Designing a nanobody against a mannose PTS EIIAB component

The target was the mannose-specific EIIAB component of a sugar-importing phosphotransferase system from Bacillota, possibly just one domain of it.

Target sequence: MKKILIATHGNLASGAKSTLEFLVGNIVDITCIDAYVDPDENLIDILENYFSKIDADDEVIVFTDIKGGSVNQKIIQYIMKPNIFLITGFNLPILLELAIMDKKITVENLEEMIDICKNQLELIKIDMKRESDDDFLE

The binder was a nanobody (VHH) of 116 residues, numbered here sequentially rather than by an antibody scheme.

Starting sequence: EVQLVESGGGQVETGGSLRLSCQASGSVSEIKYMAWFRQRPGKEREFVATIFAAIGYTTYGSSVKGRFTISRDNAKSTVYLQMNSLKPEDTAVYYCYARMQYSESWGQGTQVTVSS

The site on the target combined a helix and loop running from Glu21 to Ile27 with a helical surface bearing Leu96, Glu97 and Ile100. The nanobody met it through Lys32 and Tyr33 in CDR1, Thr50, Phe52, Ile55, Tyr57 and Thr59 in CDR2, and Arg99, Gln101 and Tyr102 in CDR3. Its framework Arg45 formed a salt bridge with target Asp102.

All structures and outcomes here are model predictions, untested by experiment. Each candidate carried substitutions in the nanobody and was compared with the baseline, the best design up to that point.

Following Tyr33Ser/Phe52Ser, predicted binding was greatly reduced. Tyr33 in CDR1 had rested against target Val24, Ile27 and Ile100, and Phe52 in CDR2 against target Val24, Leu96 and Ile100. With serines there, the nanobody could not be placed reliably. Small polar side chains probably left this hydrophobic patch uncovered, though the loss could not be divided between them.

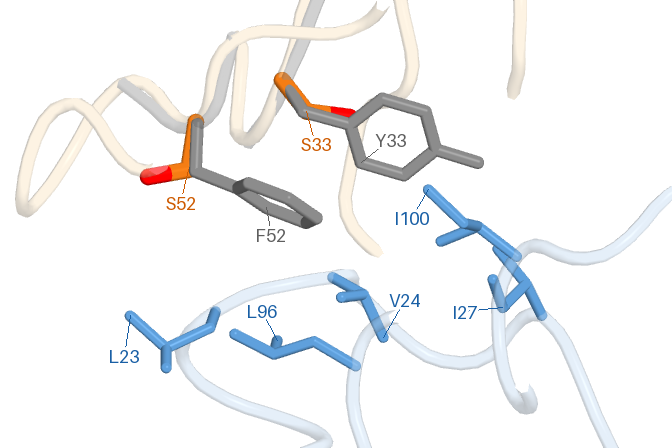
Tyr33Ser/Phe52Ser laid onto the earlier pose, with old side chains in gray, new ones in orange, and target Leu23, Val24, Ile27, Leu96 and Ile100 in blue. Each close-up shows one of several predicted models, with close polar atoms joined by dashes; the text counts only contacts that most of the models share.

With Ile55Met, computed binding deteriorated sharply against the baseline. Ile55 in CDR2 had touched target Leu23, whereas the methionine candidate had no dependable binding arrangement. Both residues are hydrophobic, so shape may have mattered: methionine is longer and more flexible, and lacks isoleucine's branch next to the backbone.

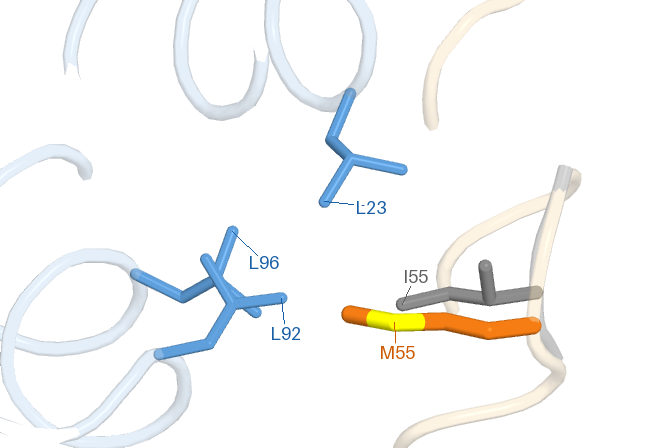
Ile55Met beside target Leu23, Leu92 and Leu96.

The Tyr102Phe candidate was expected to bind about as tightly as the baseline. Both rings at this CDR3 position lay against target Asn26, suggesting that the tyrosine hydroxyl contributed little. The substitution was not kept.

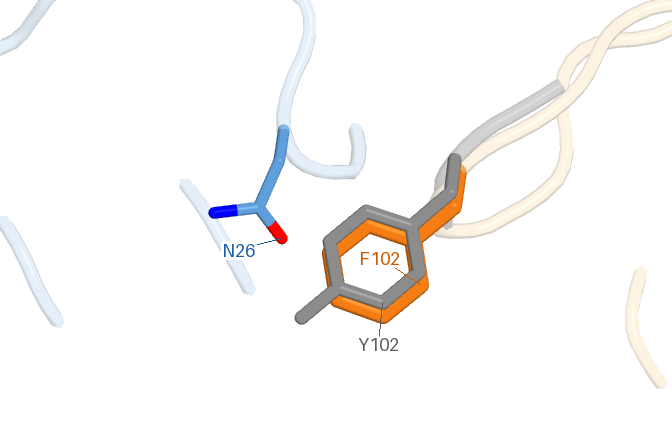
Tyr102Phe beside target Asn26.

For Tyr57Glu/Thr59Ile, the prediction was weaker binding. In CDR2, Tyr57 had leaned on target Leu96, but glutamate found no lasting contact. Ile59 extended threonine's contact with target Glu97 to Leu96 and Ile100. Losing the ring and placing a negative charge near the target's Glu97 may have outweighed that gain, although neither substitution was examined alone.

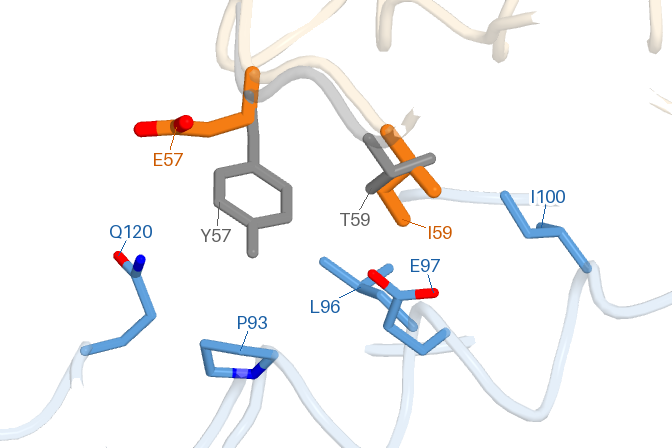
Tyr57Glu/Thr59Ile with target Pro93, Leu96, Glu97, Ile100 and Gln120.

Following Thr59Asn, modelled binding was reduced. Asparagine kept threonine's contact with target Glu97 and added a hydrogen bond to it, as did the nanobody's Tyr57. These gains did not explain the decline. One possibility was that the new bonds failed to repay the cost of stripping water from polar groups.

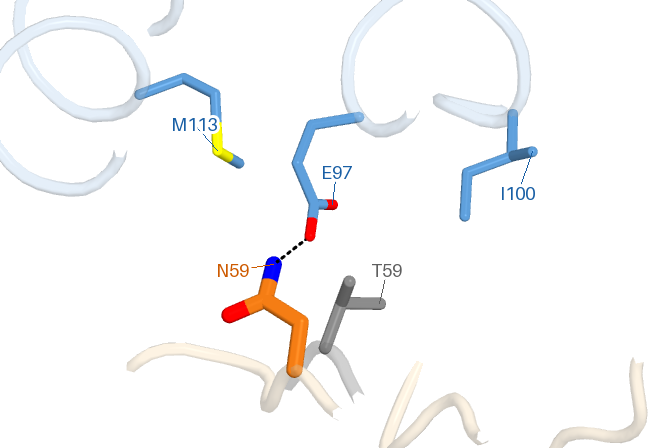
Thr59Asn with target Glu97, Ile100 and Met113.

With Thr50Ile, predicted binding fell below the baseline. Either side chain at this CDR2 position touched target Ile100. Nearby, the nanobody's Tyr57 and Thr59 gained hydrogen bonds to target Glu97, while Tyr57 left target Leu96. The bulkier isoleucine may have shifted the loop without reaching any new partner itself.

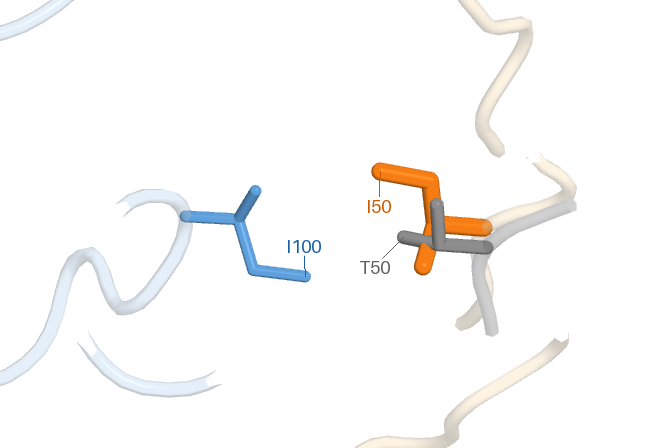
Thr50Ile beside target Ile100.

The Thr59Val/Arg99Gln candidate was expected to bind more tightly, and it became the baseline. Valine, shaped like threonine but nonpolar, retained contact with target Glu97 and also reached the hydrophobic Ile100. In CDR3, Gln99 met target Ile27 as arginine had, but without a charge.

Elsewhere in the nanobody, Lys32 gained contact with target Leu23, Gln101 hydrogen-bonded to the backbone of target Glu21, and Tyr57 exchanged its contact with target Leu96 for a hydrogen bond to Glu97. Either substitution, or both, could have brought the improvement.

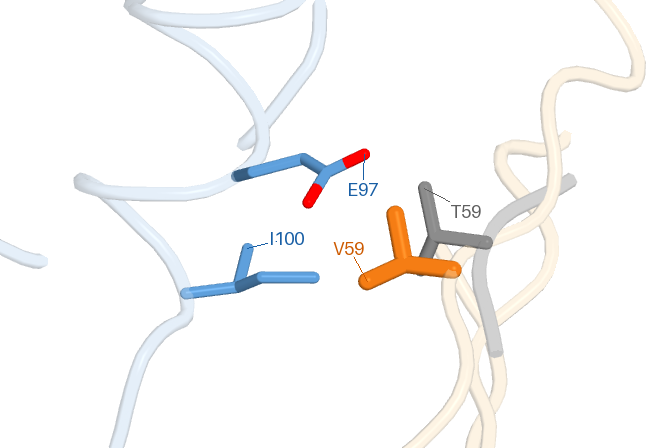
Thr59Val with target Glu97 and Ile100.

For Tyr57Phe, the prediction was much weaker binding. In the new baseline, Tyr57 lay against target Pro93, Glu97 and Gln120 and hydrogen-bonded to Glu97. Phenylalanine kept Pro93 and Gln120 and touched Leu96, but lost Glu97 entirely. The nanobody's Lys32 also lost its side-on contact with target Phe22. Since only a hydroxyl had been removed, that group probably anchored the ring in this baseline, even though gaining the same bond had not rescued Thr59Asn or Thr50Ile.

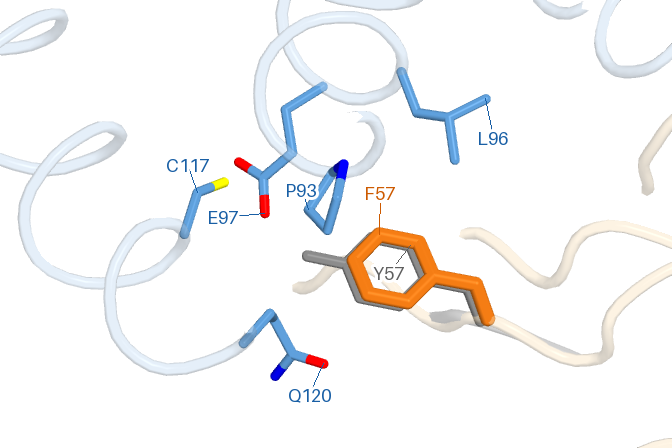
Tyr57Phe with target Pro93, Leu96, Glu97, Cys117 and Gln120.

Following Tyr33Arg/Ala54Leu, computed binding was reduced. Of tyrosine's target partners, arginine retained Ile100 but lost Val24 and Ile27. In CDR2, Ala54 had only grazed target Leu23, while leucine reached target Phe22. The nanobody's Lys32 stopped resting against either Phe22 or Leu23. A flexible, charged side chain seemed a poor cover for the hydrophobic patch, but the leucine may also have disturbed its neighbors.

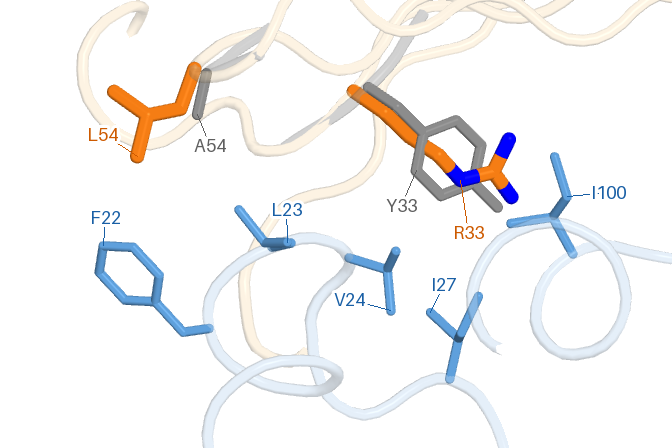
Tyr33Arg/Ala54Leu with target Phe22, Leu23, Val24, Ile27 and Ile100.

With Ile55Leu/Gln101Ile, predicted binding deteriorated greatly. Ile55 had contacted target Leu23, and Gln101 had hydrogen-bonded to the backbone of target Glu21 and to Asn26, including a bond between backbones. No reliable arrangement emerged for the candidate. Isoleucine cannot make glutamine's side-chain hydrogen bonds, and leucine, like methionine, lacks the branch next to the backbone, so either substitution could have been responsible.

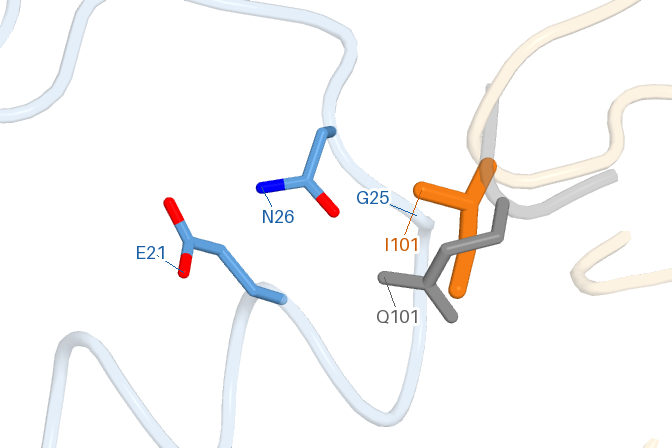
Gln101Ile laid onto the earlier pose, with target Glu21, Gly25 and Asn26.

The Tyr33Ala candidate was expected to bind far less tightly than the baseline. With a methyl group replacing the ring that had spanned target Val24, Ile27 and Ile100, the complex could no longer be modelled with confidence. This single substitution isolated position 33 and suggested that its bulk was needed to cover the patch.

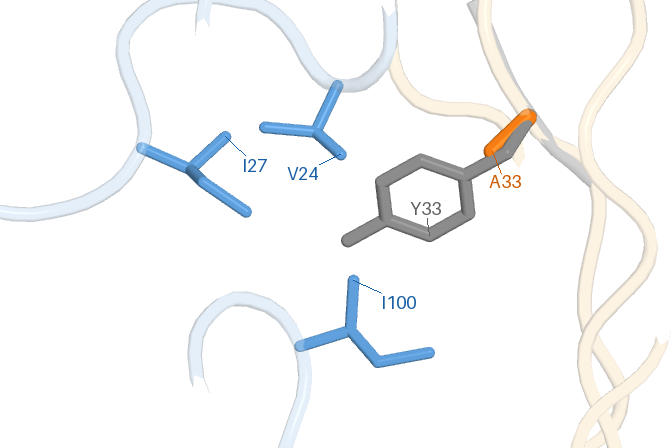
Tyr33Ala laid onto the earlier pose, with target Val24, Ile27 and Ile100.

For Tyr33Trp, the prediction was stronger binding, and tryptophan entered the baseline. It preserved the contacts with target Val24, Ile27 and Ile100 and added a hydrogen bond to the backbone of Val24, although the nanobody's Lys32 lost touch with target Leu23. The indole ring offers both a broad nonpolar face and an NH donor, which plausibly suited a hydrophobic patch bordered by an accessible backbone carbonyl.

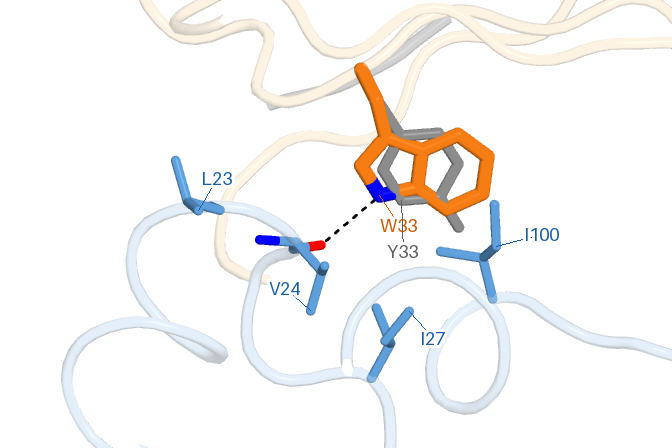
Tyr33Trp with target Leu23, Val24, Ile27 and Ile100.

Following Tyr57His/Tyr102Arg, modelled binding was reduced. Histidine touched only target Leu96, giving up tyrosine's contacts with Pro93, Glu97 and Gln120 and its hydrogen bond. Arg102 stayed against target Asn26, and the nanobody's Gln101 settled against that residue too. The shorter ring at position 57 was the likelier cause, given the Tyr57Phe result, but arginine could not be excluded.

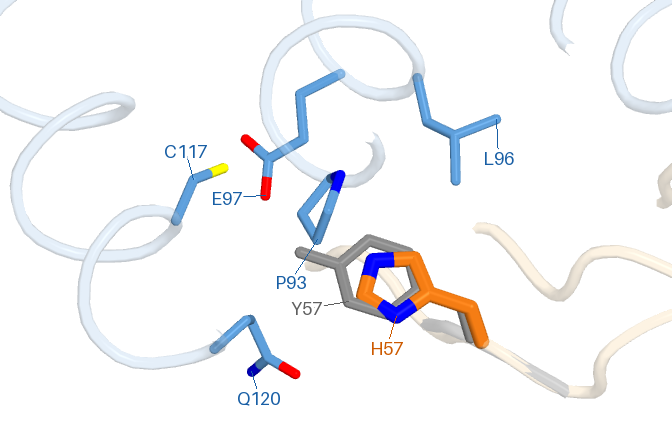
Tyr57His with target Pro93, Leu96, Glu97, Cys117 and Gln120.

With Ile55Val/Tyr102Glu, computed binding improved, and both substitutions joined the baseline. Valine only brushed target Leu23, but it preserved the branch next to the backbone that methionine and leucine had lacked. Glu102 kept tyrosine's contact with target Asn26 and added a hydrogen bond, as suits a carboxylate facing an amide. The nanobody's Gln101 also nestled against Asn26. This polar pairing offered a reasonable explanation, although valine's share remained unknown.

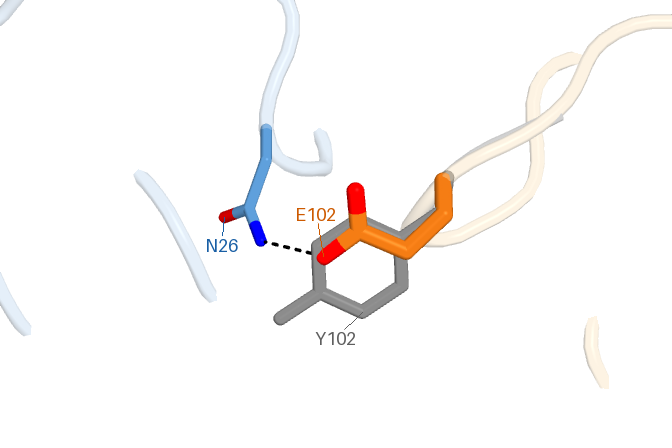
Tyr102Glu beside target Asn26.

The Trp33Tyr/Glu102Tyr candidate was expected to bind less tightly than the baseline. Restoring both tyrosines preserved their contacts with target Val24, Ile27, Ile100 and Asn26, but removed the hydrogen bonds to the Val24 backbone and to Asn26. The nanobody's Gln101 also ceased to nestle against Asn26. The result supported the value of tryptophan and glutamate as a pair without separating them.

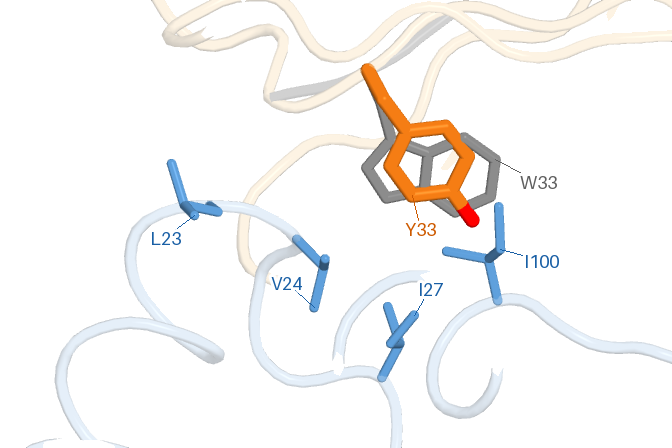
Trp33Tyr with target Leu23, Val24, Ile27 and Ile100.

For Glu30Lys/Glu102Asn, the prediction was essentially unchanged binding, so the baseline stood. Position 30 in CDR1 made no persistent target contact with either charge. Asn102 retained the hydrogen bond to target Asn26, though not glutamate's broader contact with it. Unless the substitutions offset each other, a negative charge at position 102 appeared unnecessary.

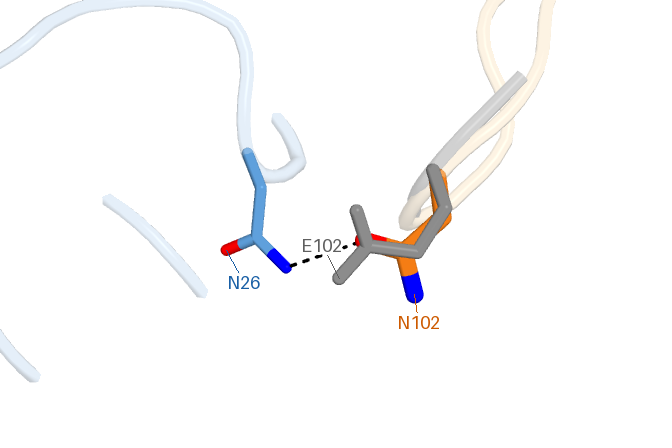
Glu102Asn beside target Asn26.

The best design overall therefore carried Tyr33Trp/Ile55Val/Thr59Val/Arg99Gln/Tyr102Glu. It was predicted to bind far better than the starting nanobody, with a confidently modelled interface.

Final sequence: EVQLVESGGGQVETGGSLRLSCQASGSVSEIKWMAWFRQRPGKEREFVATIFAAVGYTVYGSSVKGRFTISRDNAKSTVYLQMNSLKPEDTAVYYCYAQMQESESWGQGTQVTVSS

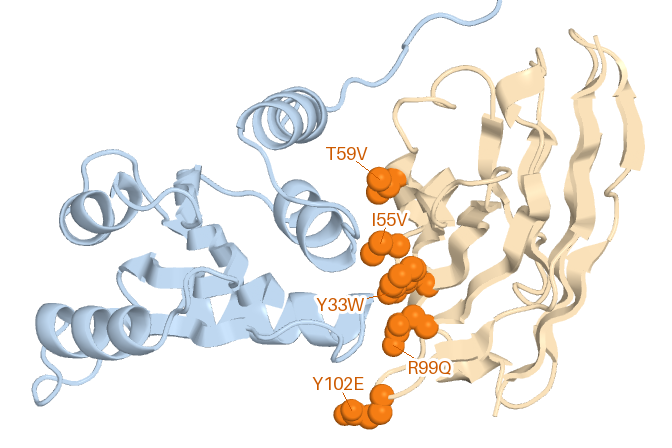
The whole final complex, with the target in pale blue, the nanobody in pale orange, and side chains that differ from the start as orange spheres.

For this target, the predictions favored large aromatic side chains over the hydrophobic patch of Val24, Ile27, Leu96 and Ile100. Tryptophan served best at nanobody position 33, where it also bonded to the target backbone, and Phe52 lay alongside it. At position 57 they favored tyrosine, whose hydroxyl reached target Glu97. Compact, branched residues suited the rest of CDR2: threonine at 50, valine or isoleucine at 55, and valine at 59, though both valines arrived with other substitutions.

Around target Glu21 and Asn26, the predictions favored polar partners, with glutamine at nanobody position 101 and glutamate or asparagine at 102. The nanobody's Lys32 bonded to the backbone of target Phe22, and Gln99 rested against target Ile27.

The choices to avoid, on these predictions, were alanine at nanobody position 33, isoleucine at 50, methionine at 55, phenylalanine at 57 and asparagine at 59. Evidence from paired substitutions also counted, less firmly, against serine or arginine at 33, serine at 52, leucine at 55, glutamate or histidine at 57, and isoleucine at 101. Extra hydrogen bonds did not guarantee a predicted gain, and they accompanied one only where the hydrophobic patch stayed covered.